User: The target is a tail protein from a viral metagenome, and the binder is an antibody Fv.

Target: MVDALLKPIQKARIHNIAVSSGADFLATDLSPSKPPTLFRVMISVDTATRFSAYLIFNGADVVISHFNQGIDLVANCLYIFDILVGSLDTINFIVDDDVTINDFTVQEITAGTQ

Starting design: VH: QVQLQQSRAELARPGASVKMSCKASGYNILLGNIQWVKQRPGQALEWIGYIHAAIDSIKNNQKFKDKATLTADKSSSTAYMQLSSLTSDDSAVYYCARTRNLESYWGQGTTLTVSS VL: DIVLTQSPAILSVTPGDSVSLSCRASQSIDNALHWYQQRSHESPRLLITYATILASGIPSRFSGNGSGTDFTLNINSVETEDFGMYFCQQDLRTPWTFGGGTKLEIK

In silico complex, binder last:
Amino acid sequence: MVDALLKPIQKARIHNIAVSSGADFLATDLSPSKPPTLFRVMISVDTATRFSAYLIFNGADVVISHFNQGIDLVANCLYIFDILVGSLDTINFIVDDDVTINDFTVQEITAGTQ
Amino acid sequence: QVQLQQSRAELARPGASVKMSCKASGYNILLGNIQWVKQRPGQALEWIGYIHAAIDSIKNNQKFKDKATLTADKSSSTAYMQLSSLTSDDSAVYYCARTRNLESYWGQGTTLTVSS
Amino acid sequence: DIVLTQSPAILSVTPGDSVSLSCRASQSIDNALHWYQQRSHESPRLLITYATILASGIPSRFSGNGSGTDFTLNINSVETEDFGMYFCQQDLRTPWTFGGGTKLEIK
Repeated sequence: MVDALLKPIQKARIHNIAVSSGADFLATDLSPSKPPTLFRVMISVDTATRFSAYLIFNGADVVISHFNQGIDLVANCLYIFDILVGSLDTINFIVDDDVTINDFTVQEITAGTQ
Repeated sequence: QVQLQQSRAELARPGASVKMSCKASGYNILLGNIQWVKQRPGQALEWIGYIHAAIDSIKNNQKFKDKATLTADKSSSTAYMQLSSLTSDDSAVYYCARTRNLESYWGQGTTLTVSS
Repeated sequence: DIVLTQSPAILSVTPGDSVSLSCRASQSIDNALHWYQQRSHESPRLLITYATILASGIPSRFSGNGSGTDFTLNINSVETEDFGMYFCQQDLRTPWTFGGGTKLEIK
């Protein structure tokens, strides 16, 4: 059983940092350690904004995922979202408005190896 | 290979309008902002604005809000900037550019000359 | 608007010298500061992004440091192809703004 347990890996953390509209949260896109994998995203922002991710295949094919079904996050509320990231994907994150990110973390949830 | 190809040099009369293009090849226009920048000869770069096609966001420098209109065509992977009510102060080289993931791509520039 | 002040305006050096270029912001821009090189009659080229991160394909003689309001671009052992204009840009808050530039010229 232990070898089949989910083993979260922290992939990113941002705390109390200003970001501009449409700017990537991370300088480098995140890749799964063992694709396919679940990325658990936690976020709180100081101003209401729509929160979205790019899923990027081979640096060219882009899938846009609007978190919270495209509804703006409520300011200063903590949200948790899960998104599946495939073996050829990378992922990064954006918001529609200039905000301060109160807290943002990404954990990769993968099955352990046997 | 990633490339931003800008439209040809323009010669215009005062009061006219021009529309410049910036065609992206080798990458998806949805990846990041396409910014537009003005540079008069021997002078610093001036930021005009950007368009982010993935979130349908347009931000303009207030200085250019009545001068420049930014649009994009996702299907042709092309960004456009229209300059209106041209004056001699609008004579400059105009660049489109995109920076992402430690990479930066700038168009070759479109020279606009406005003469009476 | 966030004003970026670059100094010096002109820097005359001999190939092989090491130099530092300054960019000061009128208010904190965290690490959202990017350095560009522009050679005569060419488009700008990204050197450093997020104050310290070397852009793809840029030689390691270029480096950046700073955060908040004070930023520095360093060129270790200037080469002949390094002469030209250098601009900083912030992209934390719209309107995005450029510095006035530093001209690096041969002595």

What is the site like?

Expert: It combines strands bearing Tyr54, Ile56, Val62, Ile64 and Ile94 with polar loops carrying Ser20, Ser21 and several aspartates. Every structure and outcome here is a computed prediction, not a laboratory measurement. Numbering runs sequentially along each chain, without an antibody scheme, and each trial is compared with the baseline, the best design so far.

User: Judge heavy-chain G32A with N101D: does binding drop?

Expert: Yes, predicted binding drops sharply. Heavy-chain Gly32 starts with a backbone hydrogen bond to target Tyr54, while heavy-chain Asn101 grazes target Asp29. The variant cannot be placed reliably, so repulsion between aspartates is only a possibility.

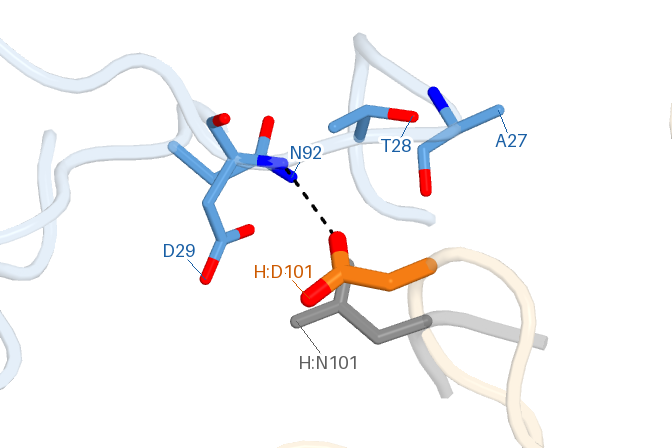
Heavy-chain N101D, old side chain gray and new orange, with target Ala27, Thr28 and Asp29 in blue. Each close-up shows one of several predicted models, with close polar atoms joined by dashes; the text goes by what most predictions agree on, which may be fewer bonds.

User: How should heavy-chain N28L with G32P rank against the baseline?

Expert: Below it, in the prediction. Heavy-chain position 28 leaves target Val62, and position 32 loses its bond to target Tyr54. Both variants replacing Gly32 fare worse, suggesting its flexibility matters, though neither isolates it.

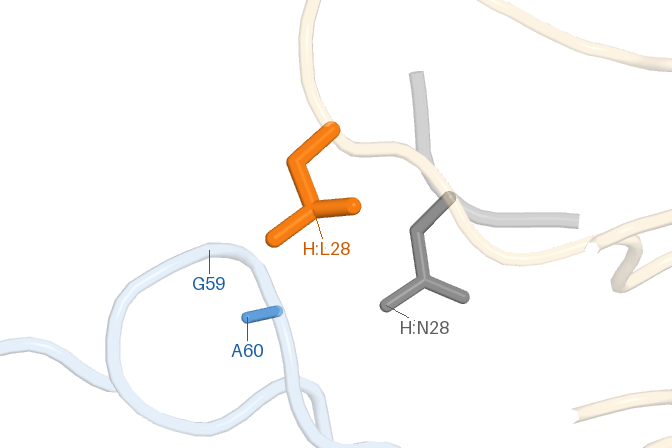
Heavy-chain N28L near target Gly59 and Ala60, with the old binder overlaid on the new pose.

User: Does heavy-chain Y50F with light-chain W96H reduce binding?

Expert: No, predicted binding increases, and both substitutions join the baseline. Lacking the hydroxyl, heavy-chain Phe50 rests against target Ser21 instead of hydrogen-bonding to it. Light-chain His96 bonds to target Ser20, which tryptophan only brushes, and heavy-chain Lys59 gains a salt bridge to target Asp97. Either substitution could be responsible.

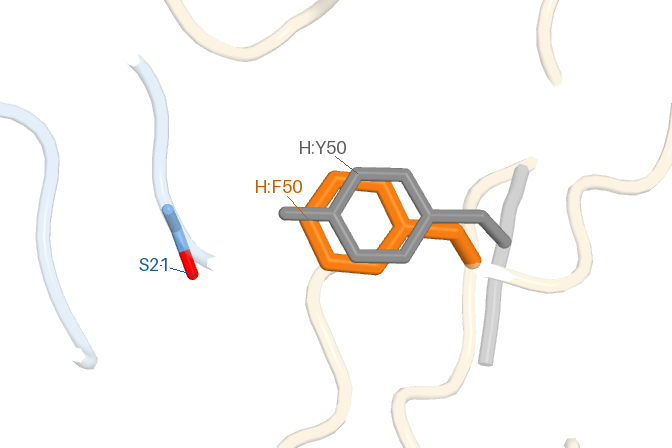
Heavy-chain Y50F beside target Ser21.

User: What would you expect from heavy-chain L30A with light-chain L92W?

Expert: Expect weaker binding, likely. The short alanine gives up leucine's packing against target Val62, while tryptophan simply keeps the contact with target Ala18. New bonds from heavy-chain Asn101 to target Asp29 apparently cannot compensate.

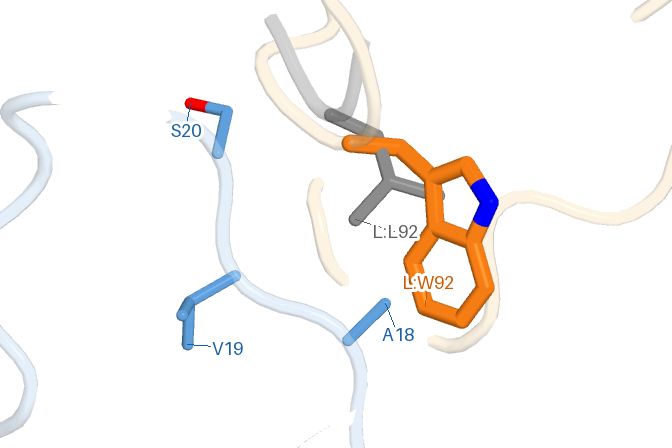
Light-chain L92W beside target Ala18, Val19 and Ser20.

User: Judge heavy-chain N101Q: does binding drop?

Expert: No, predicted binding climbs, and the substitution is kept. Asparagine only skims the target, whereas glutamine hydrogen-bonds to target Asp24 and Asp29 and packs against Ala27. One extra methylene seems to bring the amide within reach of both acids.

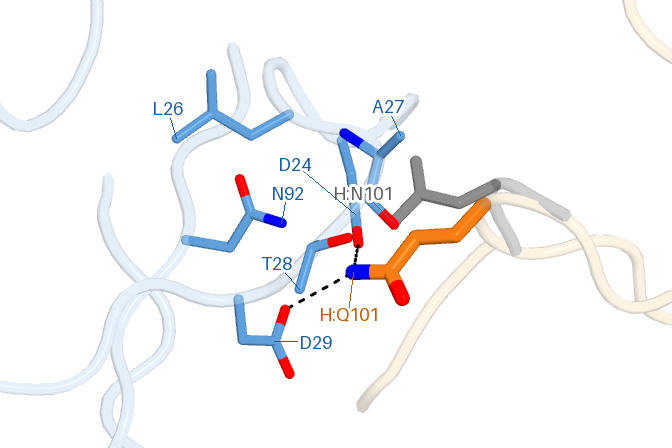
Heavy-chain N101Q with target Asp24, Ala27 and Asp29.

User: Where should light-chain T94I rank?

Expert: Below the baseline in predicted binding. Isoleucine keeps the backbone bond and packing with target Asp98 but lacks threonine's hydroxyl, and that lost hydrogen bond probably matters. Light-chain His96 also loses its bond to target Ser20.

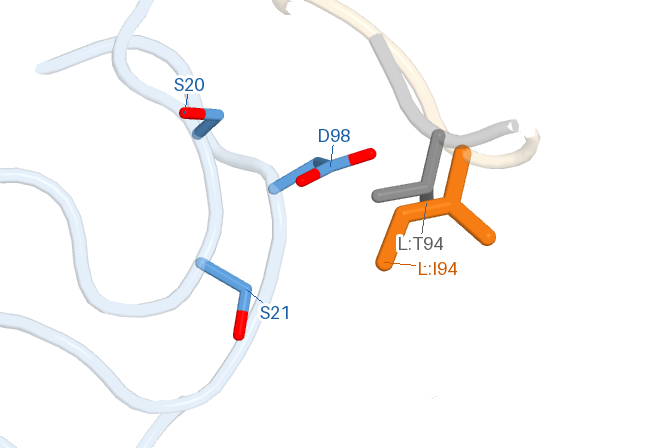
Light-chain T94I with target Ser20, Ser21 and Asp98.

User: Does heavy-chain L31I with light-chain L92W reduce binding?

Expert: Yes, it greatly reduces predicted binding. Isoleucine, branching nearer the backbone, retains target Ile56 and Val62 but loses Tyr54, and heavy-chain Gln101 releases target Asp24. Tryptophan again meets target Ala18, and its share of the loss is unresolved.

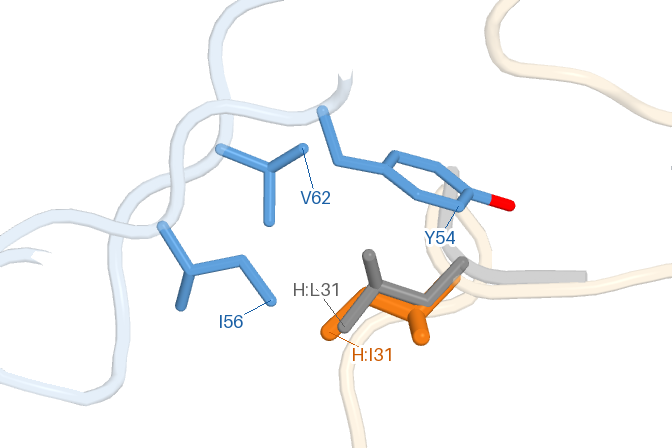
Heavy-chain L31I with target Tyr54, Ile56 and Val62.

User: What would you expect from heavy-chain N33T with H52R?

Expert: Expect stronger binding, probably, so both are carried forward. Arginine trades histidine's bond to target Tyr54 for a salt bridge with Asp24 and bonds to the backbone of Ser21, Gly22 and Ala23. Its long, positive side chain seems suited to this acidic loop. Threonine keeps contact with target Gly22 but drops a bond to Ser21; the two contributions cannot be separated.

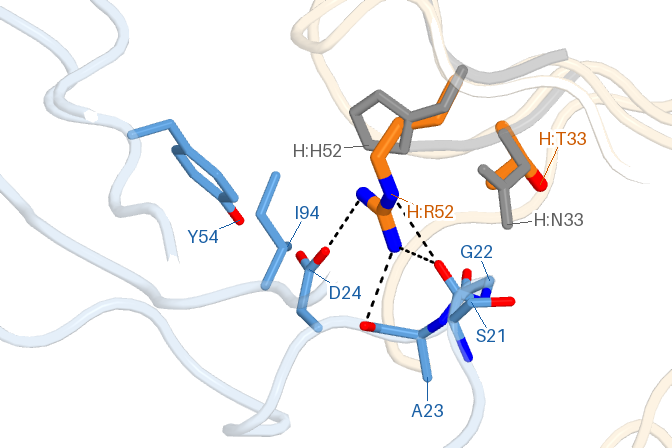
Heavy-chain H52R and N33T with target Ser21 through Asp24, Tyr54 and Ile94.

User: Judge heavy-chain R52N with light-chain T94L: does binding drop?

Expert: Yes, modelled binding drops steeply. Asparagine replaces arginine's whole loop network with a bond to target Tyr54. Leucine touches target Asp98 without threonine's hydrogen bonds, so two polar attachments disappear together.

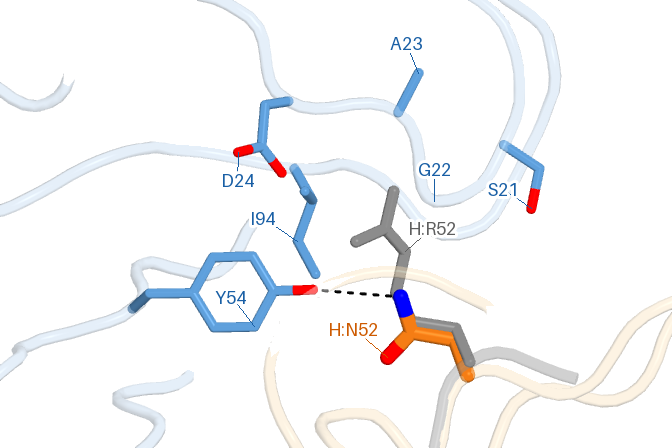
Heavy-chain R52N with target Ser21 through Asp24 and Tyr54.

User: How should heavy-chain Q101N with light-chain D91N rank?

Expert: Below the baseline, as computed. Shortened heavy-chain residue 101 still meets target Ala27 but loses its bonds to Asp24, Asp29 and Tyr54. Light-chain residue 91 keeps its backbone bond to target Ser20. Given the earlier single substitution, lost reach is the likelier cause.

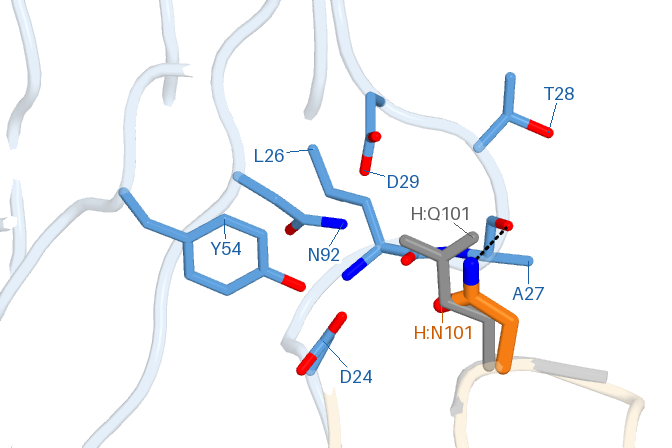
Heavy-chain Q101N with target Asp24, Ala27, Asp29 and Tyr54.

User: Does heavy-chain R100I reduce binding?

Expert: Yes, it reduces predicted binding. Arginine forms salt bridges with target Asp24 and Asp29 and hydrogen-bonds to Tyr54, while isoleucine finds no lasting contact. This acidic patch appears to favor a positive partner.

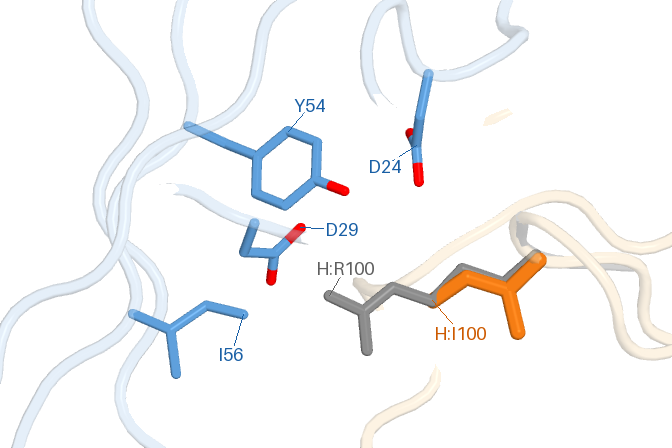
Heavy-chain R100I with target Asp24, Asp29 and Tyr54.

User: What would you expect from heavy-chain F50A with light-chain R93T?

Expert: Expect much weaker binding. Alanine removes the ring lying against target Ser21 and Gly22, and heavy-chain Arg52 loses part of its hold on that loop. Threonine forfeits only a glancing contact with target Asp98, so the ring may matter more, though it is not tested alone.

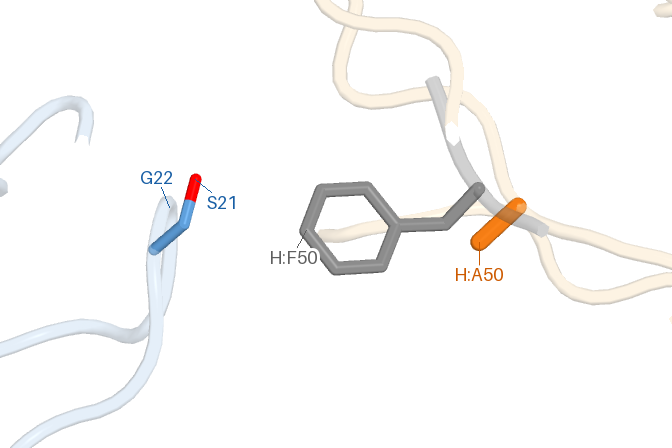
Heavy-chain F50A beside target Ser21 and Gly22.

User: Judge heavy-chain L30Y with F50Y: does binding drop?

Expert: Yes, it drops in the prediction. Heavy-chain Tyr30 preserves the contact with target Val62. Heavy-chain Tyr50 adds hydrogen bonds to target Ser21 and Gly22, but heavy-chain Arg52 loses its own to target Ser21 and Ala23. The hydroxyl may compete with arginine for the loop.

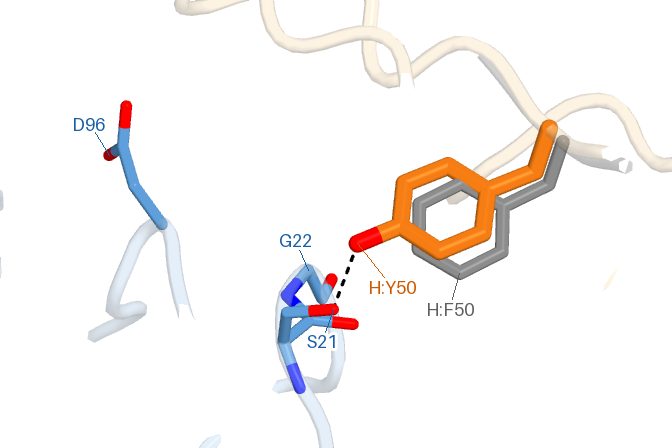
Heavy-chain F50Y with target Ser21, Gly22 and Asp96.

User: Where should heavy-chain I55N with light-chain L92N rank?

Expert: Far below the baseline in predicted binding. Heavy-chain residue 55 loses its backbone bond to target Arg50 and its packing against His66, Ile94 and Asp96, meeting Ile64 instead. Light-chain residue 92 now scarcely reaches target Ala18. Both spots may prefer nonpolar side chains.

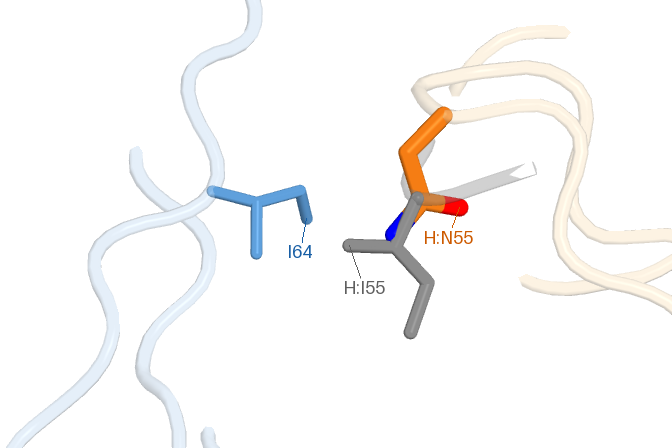
Heavy-chain I55N near target Ile64, with the old binder overlaid on the new pose.

User: Does heavy-chain A54V reduce binding?

Expert: No, predicted binding holds, and the baseline keeps alanine. Both side chains sit against target Ile64, and packing gained and lost elsewhere seems to balance out.

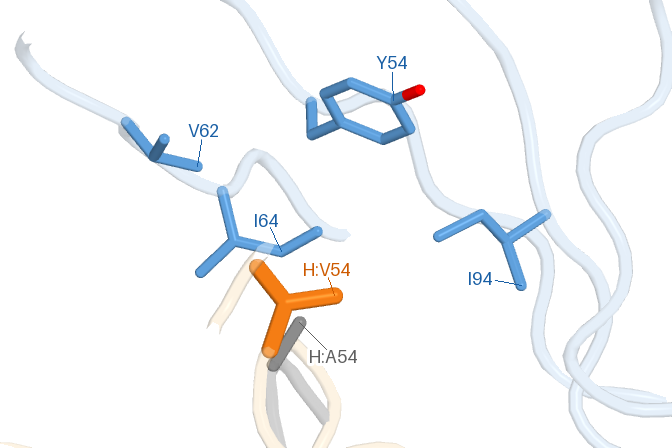
Heavy-chain A54V with target Tyr54, Val62, Ile64 and Ile94.

User: What would you expect from heavy-chain R52T with light-chain T94R?

Expert: Expect far weaker binding. Threonine manages only a hydrogen bond to target Asp24. The light-chain arginine takes over the target's Ser21 to Ala23 backbone and pairs with Asp98, but the pose shifts and heavy-chain Phe50 leaves the loop. Similar bonds from another position are apparently no substitute.

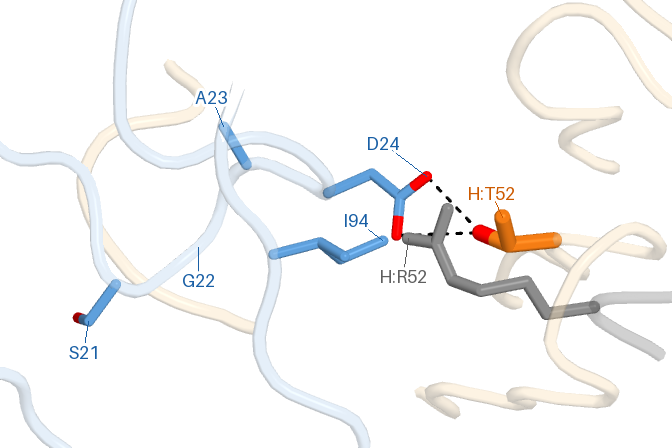
Heavy-chain R52T with target Ser21 through Asp24 and Ile94.

User: Judge light-chain D30R: does binding drop?

Expert: No, predicted binding holds steady, and the baseline stands. Aspartate only grazes target Ala18, while arginine bonds to its backbone and packs against target Ile17. The contacts do not explain why this brings no gain.

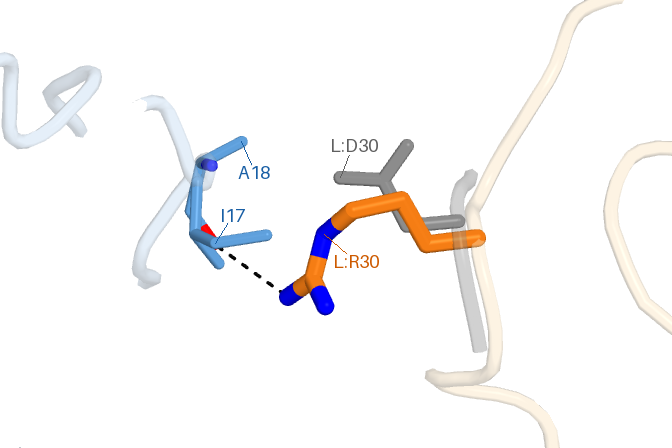
Light-chain D30R beside target Ile17 and Ala18.

User: Which design is best overall, and what does this target want?

Expert: The best carries heavy-chain N33T, Y50F, H52R and N101Q with light-chain W96H. Its predicted binding is far better than the start's, with a confidently modelled interface.

Final design: VH: QVQLQQSRAELARPGASVKMSCKASGYNILLGTIQWVKQRPGQALEWIGFIRAAIDSIKNNQKFKDKATLTADKSSSTAYMQLSSLTSDDSAVYYCARTRQLESYWGQGTTLTVSS VL: DIVLTQSPAILSVTPGDSVSLSCRASQSIDNALHWYQQRSHESPRLLITYATILASGIPSRFSGNGSGTDFTLNINSVETEDFGMYFCQQDLRTPHTFGGGTKLEIK

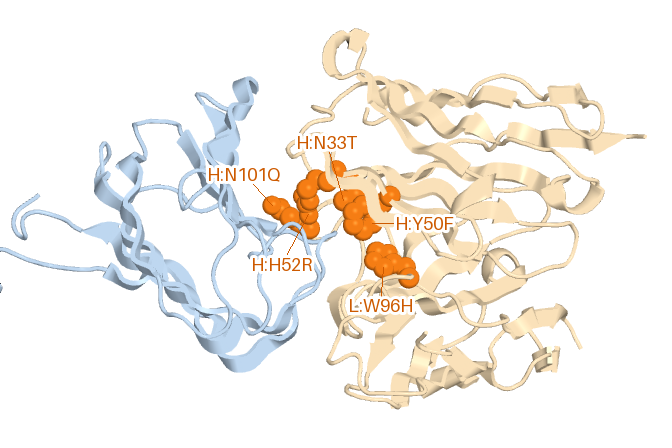
The final complex, target pale blue and binder pale orange, with side chains that differ from the start as orange spheres.

The predictions favor long hydrogen-bond donors facing target Asp24 and Asp29: heavy-chain Arg100 and Gln101, each supported by a single substitution. The same kind of evidence favors the hydroxyl of light-chain Thr94 at target Asp98.

Paired substitutions suggest, less firmly, heavy-chain Arg52 and a hydroxyl-free Phe50 against the loop around target Gly22. They also favor nonpolar packing, with heavy-chain Leu30 and Leu31 at target Val62, heavy-chain Ile55 at target Ile94, and light-chain Leu92 at target Ala18. Heavy-chain position 54 tolerates valine, and light-chain position 30 arginine.

The predictions discourage replacing heavy-chain Gly32, shortening the side chains that reach the acidic loop, making nonpolar contacts polar, and adding hydrogen bonds at the expense of a neighbor's.